# A nanobody against the PAI 1 protein of Bacillota

The surface covered by this nanobody on protease synthase and sporulation negative regulatory protein PAI 1, from Bacillota, was built from helices, strands and loops, with aromatic and aliphatic side chains set among acidic ones. The binder's CDR3 loop made most of the contacts, joined by CDR1, CDR2 and part of the framework. All structures and outcomes here were predicted by computation; none was measured.

Target sequence: MDIKIISSENRNQINEFIMSHWFSTDMVVRGEIVDMRLIDGFVMYDNEEIIGLVTYRVKASECEIMSLDSLMERQGIGTVLLNKVIEVARGENCSKVKIITTNDNINALGFYQQRGFDMVNLYHNALNDSRKLKPSIPLVGDFGIPLMHEIEFEMNLDK

Starting nanobody: EVQLVESGGGLVQPGGSLTLSCAASGSISKYNVMAWYRQAPGKKRELVAGINRGGSTRYMDSVKGRFTISRDNAKNSVYLQMNSLRAEDTAVYYCTAIKVSYRSGLSLQYWGQGTLVTVSS

Predicted starting complex, target first:
């Protein structure tokens, strides 16, 4: 397994991965459309195949994880990629690492809290506004749960 | 967790046709993308065709016009109709289901065991 930074050398491959897995390169973040083809991140390979991807932005002393894809269960891929972003955030002197997920993503709730993230905000009905920008956002998410809210997780890097 | 079982592979002559089927152990309506990948000996596994929840499709260039992906949520099945088969289509074909939460909080990809397609005279 091999981890590389996203660069001009692998950008096209990663864009194809995003399109094949998301059928879209757009993400709506708190009322903003973000082009995921232009964002920084790390990619993990196994035998030249992408098995994981993390994307992030650093802005105003805060690091936000935009996406985390772990394609093989129970191999620690998500944890390794998450730790790479935390290293970047510490190197950039960020005060925190943030991620926003949705209310239906039960696995993410457990994953981030087990790794030092705290649930700090609920954005009630945020996806109603997001659907105005991206109508393809589904109404129902995992486990049959209505897809309605954004939940913010935060890791404080200040001690 | 979903189990995926491919069928319909086999030996076929150039110019022939095959239909691959992928049966899921549960509802496929919750997976954002259902897809077929293939891997020939000594080559990377590559996307052949994908179909999202809304019915939009993507194909690799070399199979456009020859292959058709479809999904039947009522039967929890995905199909790949392969026409005008060529020797370079010889590969193990894998069905995959991709569960992606909208905000990229964590995604998972489930794979079938594969079915061999051999195109040879």
């Amino acid at each position: 397994m091999d981890i590389k930074i996203i660069s001009s050398e692998n950008r096209n491959q990663i864009n194809e991965f995003i399109m094949s897995h998301w059928f879209s390169t757009d993400m709506v973040v708190r009322g903003e459309i973000v082009d995921m083809r232009l964002i920084d991140g790390f990619v993990m390979y196994d035998n030249e195949e992408i098995i994981g991807l993390v994307t992030y932005r650093v802005k105003a002393s805060e690091c936000e994880i935009m996406s985390l894809d772990s394609l093989m269960e129970r191999q620690g891929i998500g944890t390794v990629l998450l730790n790479k972003v935390i290293e970047v955030a510490r190197g950039e002197n960020c005060s925190k690492v943030k991620i926003i997920t949705t209310n239906d993503n039960i696995n993410a709730l457990g994953f981030y809290q087990q790794r030092g993230f705290d649930m700090v905000n609920l954005y009630h009905n945020a996806l109603n506004d997001s659907r105005k920008l991206k109508p393809s956002i589904p109404l129902v998410g995992d486990f049959g749960i209505p897809l309605m809210h954004e939940i913010e997780f935060e890791m404080n890097l200040d001690k | 967790e979903v189990q995926l079982v491919e069928s319909g592979g086999g030996l076929v002559q150039p110019g022939g046709s095959l239909t691959l089927s992928c049966a899921a152990s549960g509802s496929i309506s919750k997976y954002n993308v259902m897809a077929w990948y293939r891997q020939a000996p000594g080559k990377k596994r590559e996307l052949v065709a994908g179909i999202n929840r809304g019915g939009s499709t993507r194909y690799m260039d070399s199979v456009k016009g020859r292959f058709t992906i479809s999904r039947d949520n009522a039967k929890n099945s995905v199909y790949l109709q392969m026409n005008s088969l060529r020797a370079e289509d010889t590969a193990v074909y894998y069905c995959t289901a991709i569960k992606v939460s909208y905000r990229s909080g964590l995604s998972l990809q489930y794979w079938g065991q594969g079915t061999l397609v051999t195109v040879s005279s």

Residues are numbered sequentially along each chain, not by an antibody scheme. Each mutant was made from, and compared with, the working design, meaning the best nanobody up to that point.

## Around target His21, Trp22 and Phe23

With V100N in CDR3, predicted affinity was higher. Valine had rested against target Trp22; asparagine kept that contact and added a hydrogen bond to the backbone of target His21, plausibly satisfying a polar group near the helix end. Binder Ser104 also gained a hydrogen bond to the backbone of target Ile100. This mutant became the working design.

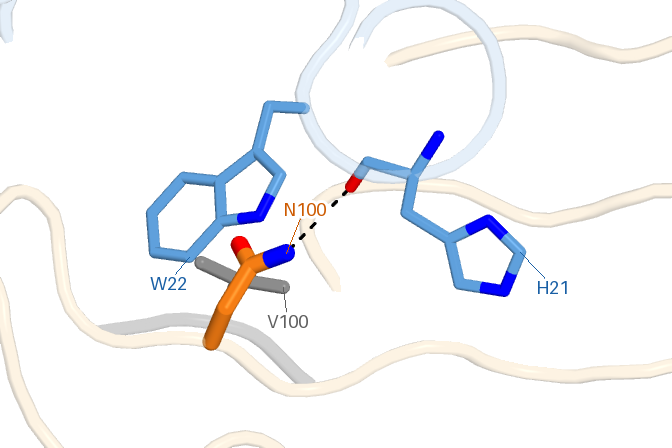
V100N beside target His21 and Trp22, with the old side chain gray, the new one orange and target residues blue. Here and below, any dashes link polar atoms that lie close in one sampled model; the description keeps to bonds found in a majority of the models.

S56L in CDR2 left predicted affinity about the same and was not kept. Leucine lay against target Phe23, as serine had. Elsewhere, binder Arg58 lost its salt bridge to target Glu16, and binder Ser104 its contacts with target Met66 and Ile99.

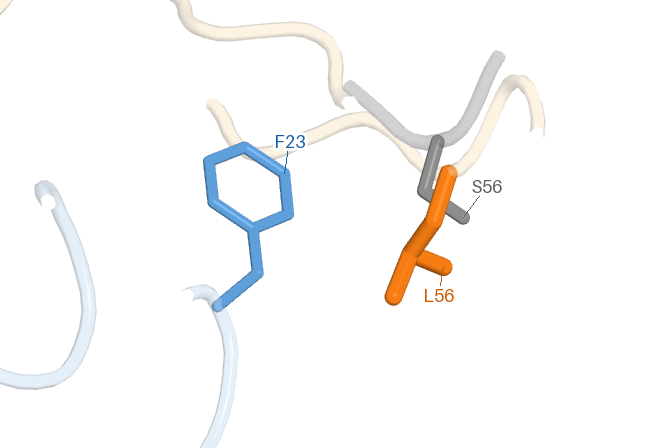
S56L beside target Phe23.

The mutant S56G + Y102N + G105A was predicted to bind more weakly. Binder Tyr102 had leaned on target Leu127 and Ile137, whereas asparagine only grazed target Trp22. Glycine nearly lost contact with target Phe23, and the alanine made only glancing contacts. Reduced hydrophobic packing was a plausible cause, though no single replacement could be blamed.

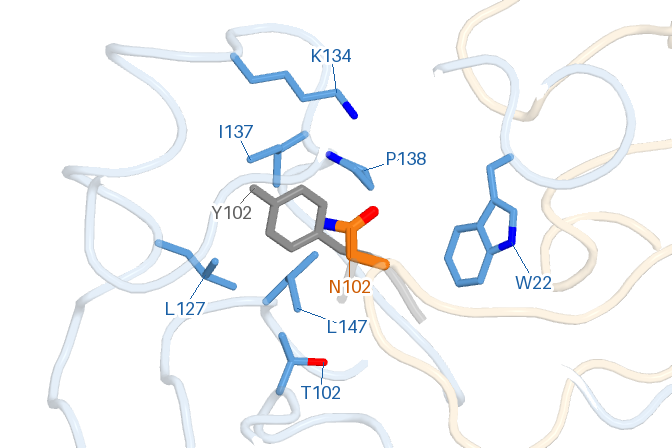
Y102N with target Trp22, Leu127 and Ile137.

## CDR3 along the target's strands

Predicted affinity was essentially unchanged by L108E. Leucine's contact with target Glu73 gave way to two neighboring negative charges, and the salt bridge from binder Arg58 was lost. The contacts did not explain why this was tolerated.

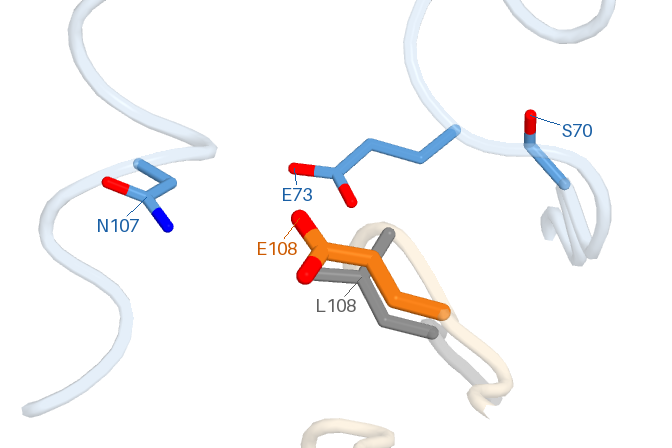
L108E near target Ser70, Glu73 and Asn107.

S104G made little difference to predicted affinity. Serine had hydrogen-bonded to the backbone of target Met66 and Ile100 and touched target Ile99, while glycine merely skimmed its surroundings. The hydroxyl's bonds may have done little more than repay the cost of removing it from water.

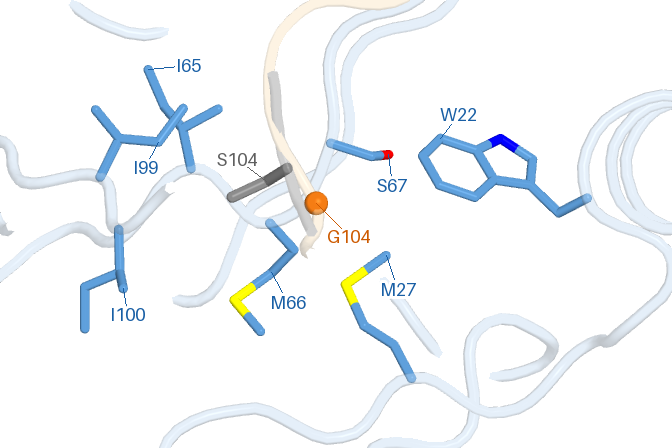
S104G among target Met66, Ile99 and Ile100.

The mutant S104A was predicted to bind about as tightly as the working design. Alanine met target Ile65, and its backbone hydrogen-bonded to target Ile100 and Tyr112. Again the serine hydroxyl appeared dispensable.

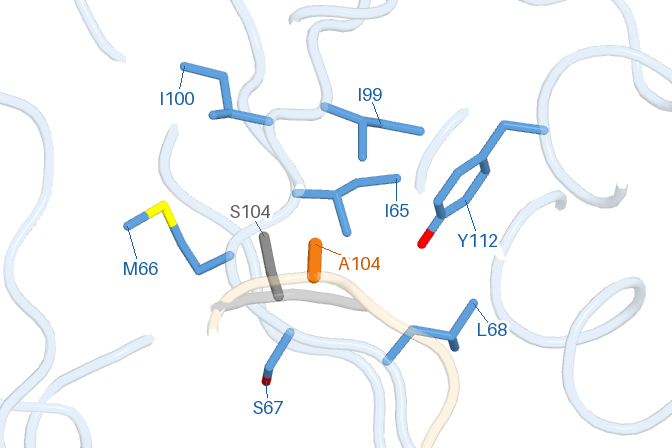
S104A among target Ile65, Ile100 and Tyr112.

With G105A alone, predicted affinity held level. Where glycine had made only faint contacts, alanine fitted against target Ile99, Thr101 and Tyr112. Its neighbors traded contacts, however, and losses such as the salt bridge from binder Arg103 to target Glu150 may have offset the gain. None of these CDR3 mutants was adopted.

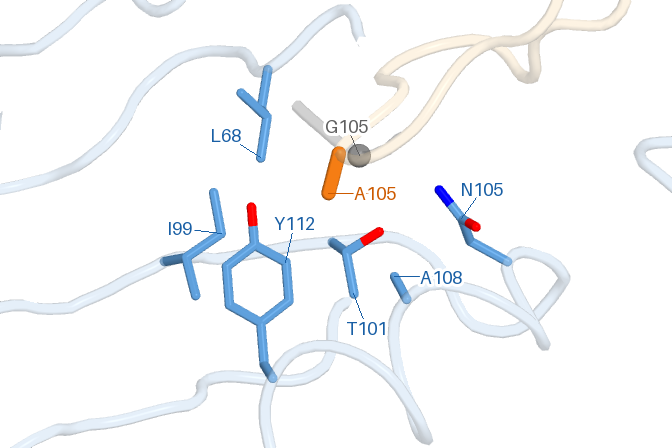
G105A among target Ile99, Thr101 and Tyr112.

## CDR2 and the loops bearing target Phe23 and Pro138

G50F lowered predicted affinity. Glycine had scarcely reached target Phe23, whereas the new ring pressed against target Met19, Ser20 and Phe23. But binder Val33 lost its own contact with target Phe23, binder Arg53 its hydrogen bond to target Val140, and binder Arg58 its salt bridge. The added bulk seemingly displaced its neighbors.

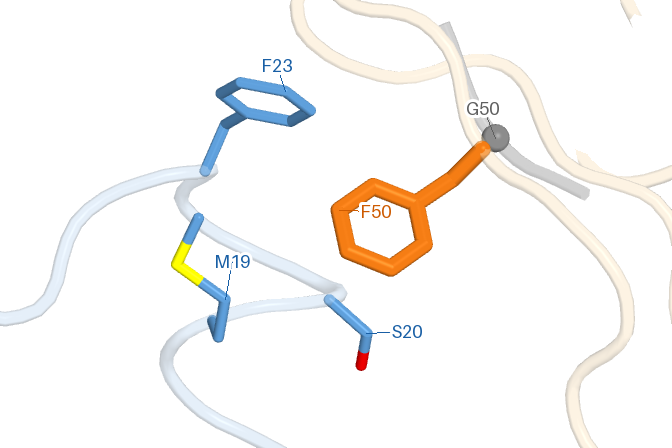
G50F beside target Met19, Ser20 and Phe23.

After R53S, predicted affinity was much as before. Arginine had lain against target Pro138 and hydrogen-bonded to the backbone of target Val140. Serine made no lasting contact, which suggested that those interactions contributed little.

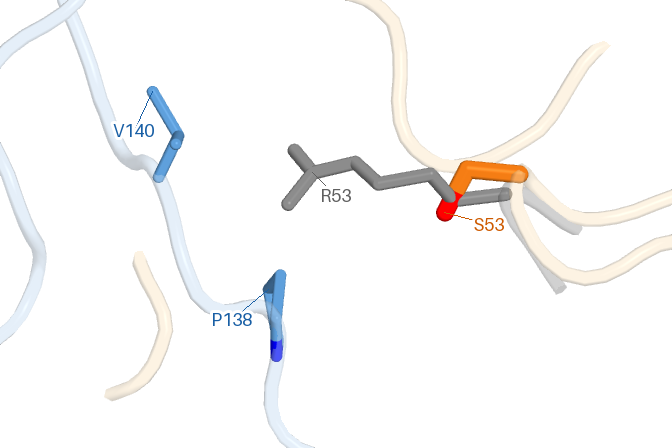
R53S near target Pro138 and Val140.

The G50L mutant was predicted to bind more weakly. Leucine reached target Ser20 and Phe23, but the hydrogen bond from binder Arg53 and the salt bridge from binder Arg58 disappeared again, and CDR3 contacts shifted. Aromatic and aliphatic bulk thus fared alike, implying limited room at binder position 50.

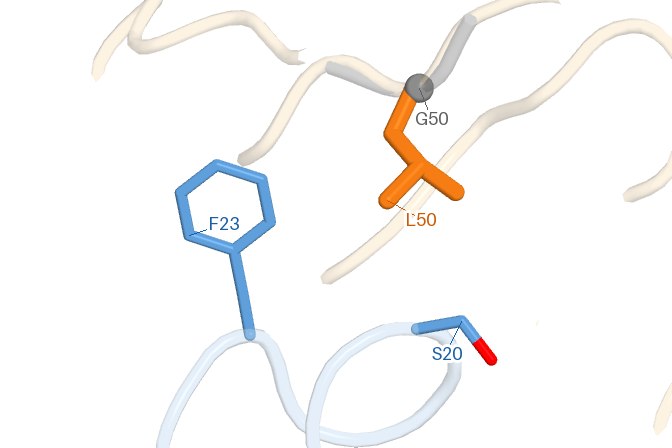
G50L beside target Ser20 and Phe23.

## Around target Val28, Ile137 and Glu150

For I98T + R103Y + L108D, predicted affinity was lower. Binder Arg103 had hydrogen-bonded to the backbone of target Val28 and formed a salt bridge with target Glu150. Tyrosine hydrogen-bonded to target Ser130 and Glu150 but offered no complementary charge. Threonine largely withdrew from target His21, and aspartate sat near the like-charged target Glu73. Any of these changes could have contributed.

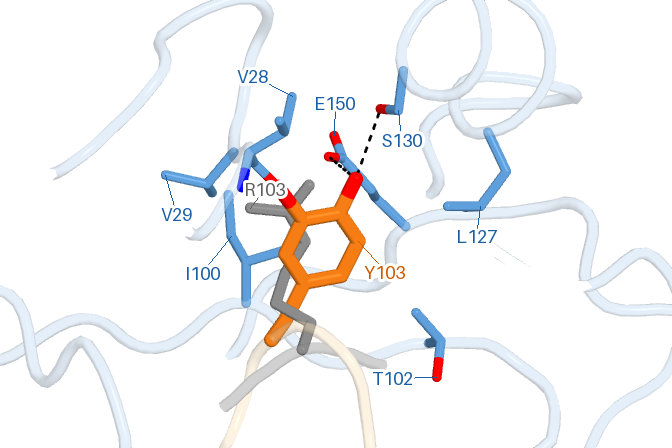
R103Y among target Val28, Ser130 and Glu150.

Y102W + G105N + Q109R was also predicted to bind more weakly. Tryptophan met target Leu147 in place of Leu127 and Ile137, and the new arginine lacked glutamine's backbone hydrogen bond with target Leu71. Binder Asn105 gained hydrogen bonds to target Asn105 and Tyr112, apparently too little compensation, while framework Arg45 lost its salt bridge to target Glu49.

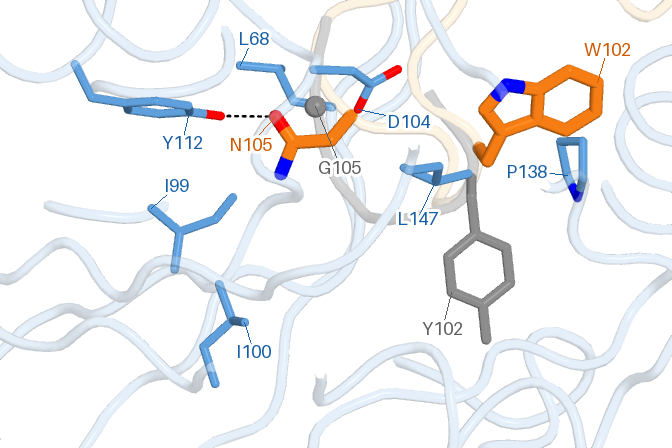
Y102W and G105N with target Ile99, Tyr112 and Leu147.

Predicted affinity was far lower with N52F + Y102I + S104A. Phenylalanine retained the contact with target Phe23, isoleucine still reached target Leu127 and Ile137, and binder Arg58 lost a salt bridge whose absence had been tolerated before. The contacts did not account for so large a drop. Since S104A alone had been neutral, suspicion fell on the other replacements or the combination.

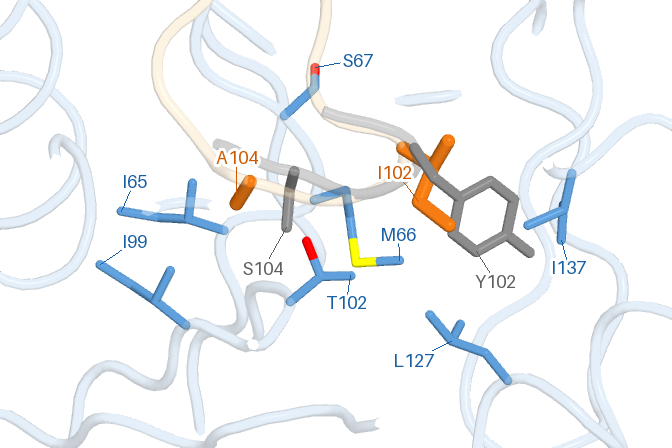
S104A and Y102I with target Ile65, Leu127 and Ile137.

R53M brought no appreciable change in predicted affinity. Like serine, methionine gave up the contacts with target Pro138 and Val140. Loss of the arginine's hydrogen bond was therefore unlikely, by itself, to explain the results at binder position 50.

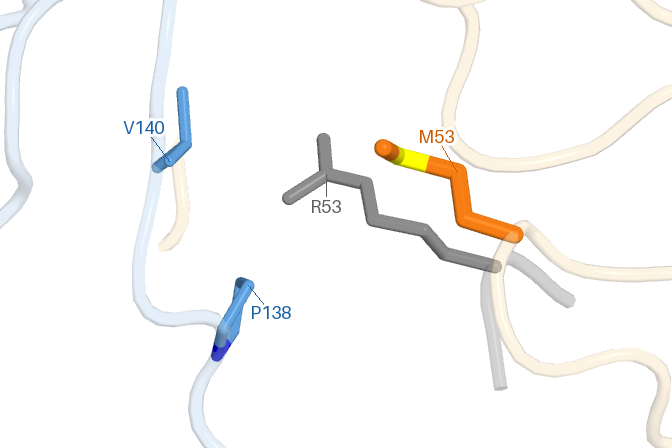
R53M near target Pro138 and Val140.

The mutant R58Y + N100Q + R103K was predicted to bind far more weakly. The original residues had supplied salt bridges to target Glu16 and Glu150 and hydrogen bonds to the backbone of target His21 and Val28. The mutant could not be placed reliably on the target, so its contacts were unknown, although even conservative replacements can alter the reach such bonds require. The working design still carried only V100N.

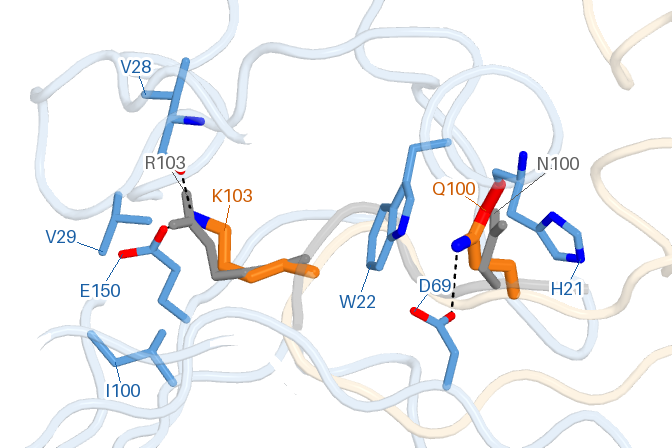
R103K and N100Q with target His21, Val28 and Glu150.

## CDR3 beside target Thr101 and Leu71

With S56N + S101N + G105L, predicted affinity was higher. Binder Asn101 kept serine's hydrogen bond to target Asn105 and added others to target Thr102 and Asp104. Leucine settled against target Ser67, Ile99 and Thr101, where glycine had offered little surface, and binder Asn56 stayed on target Phe23. The added bonding and packing probably outweighed the loss of binder Arg103's salt bridge, but their shares could not be separated. All three replacements entered the working design.

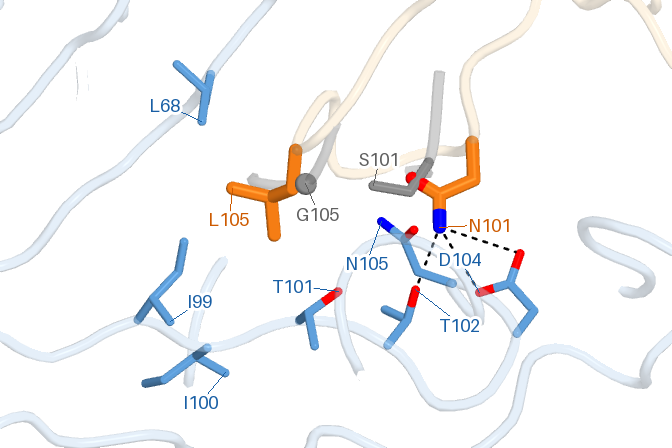
G105L and S101N with target Ile99, Thr101, Asp104 and Asn105.

The mutant G54I + S107F + L108E was predicted to bind more tightly and was carried forward. Binder Ser107 had engaged only target Asp69. Phenylalanine nestled among target Phe17, His21, Trp22, Ile51 and Asp69 through Leu71, and its backbone paired with that of target Ser70 and Met72. Binder Glu108 touched target Met72 in place of Glu73, while binder Ile54, like the glycine before it, found no stable partner. Burial of the ring was a plausible explanation, although S107F was never tested alone.

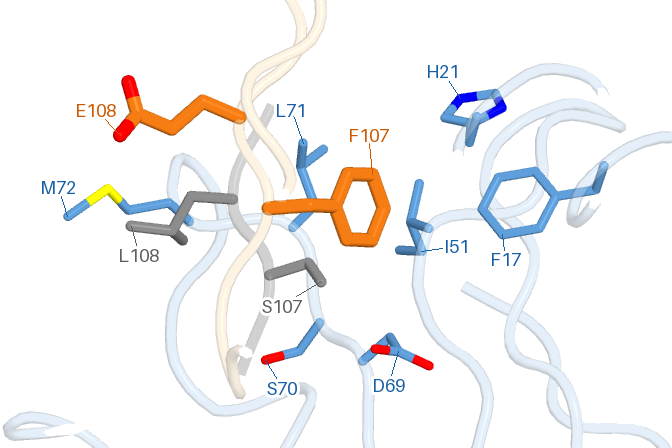
S107F and L108E with target Phe17, His21, Ile51, Leu71 and Met72.

## The interface as a whole

The best design combined G54I + S56N + V100N + S101N + G105L + S107F + L108E. Its predicted affinity was far higher than the starting nanobody's, and its interface was modelled with moderate confidence.

Final nanobody: EVQLVESGGGLVQPGGSLTLSCAASGSISKYNVMAWYRQAPGKKRELVAGINRIGNTRYMDSVKGRFTISRDNAKNSVYLQMNSLRAEDTAVYYCTAIKNNYRSLLFEQYWGQGTLVTVSS

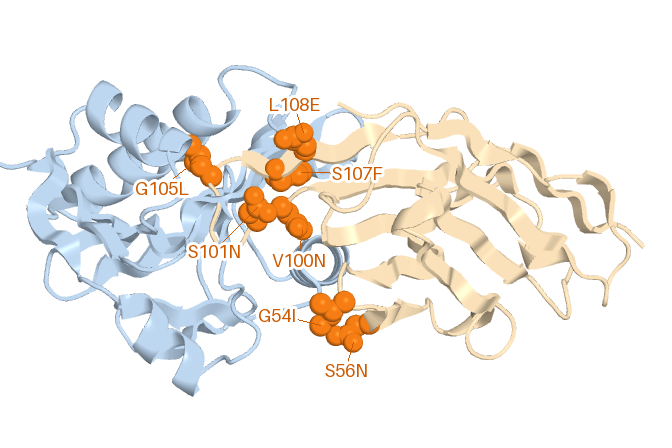
The final complex, with the target pale blue, the binder pale orange and side chains that differ from the start as orange spheres.

The predictions favored a CDR3 that mixed short polar side chains with hydrophobic bulk. Binder Asn100, bonding to the backbone of target His21, was the only gain isolated by a single replacement. Other features were favored as parts of combinations: an aromatic ring at binder position 107 beside target Phe17 and Trp22, an asparagine at 101 that finally bonded to target Asp142, and a leucine at 105 that ended against target Leu68, Ala108 and Phe111.

The predictions also favored retaining binder Tyr102 against target Ile137 and binder Arg103 opposite target Glu150. Every mutant that replaced either fared worse, though always with other replacements present. Binder positions 53 and 104 tolerated the single replacements tried. The clearest thing to avoid was bulk at binder Gly50, where additional contacts came with lower predicted affinity.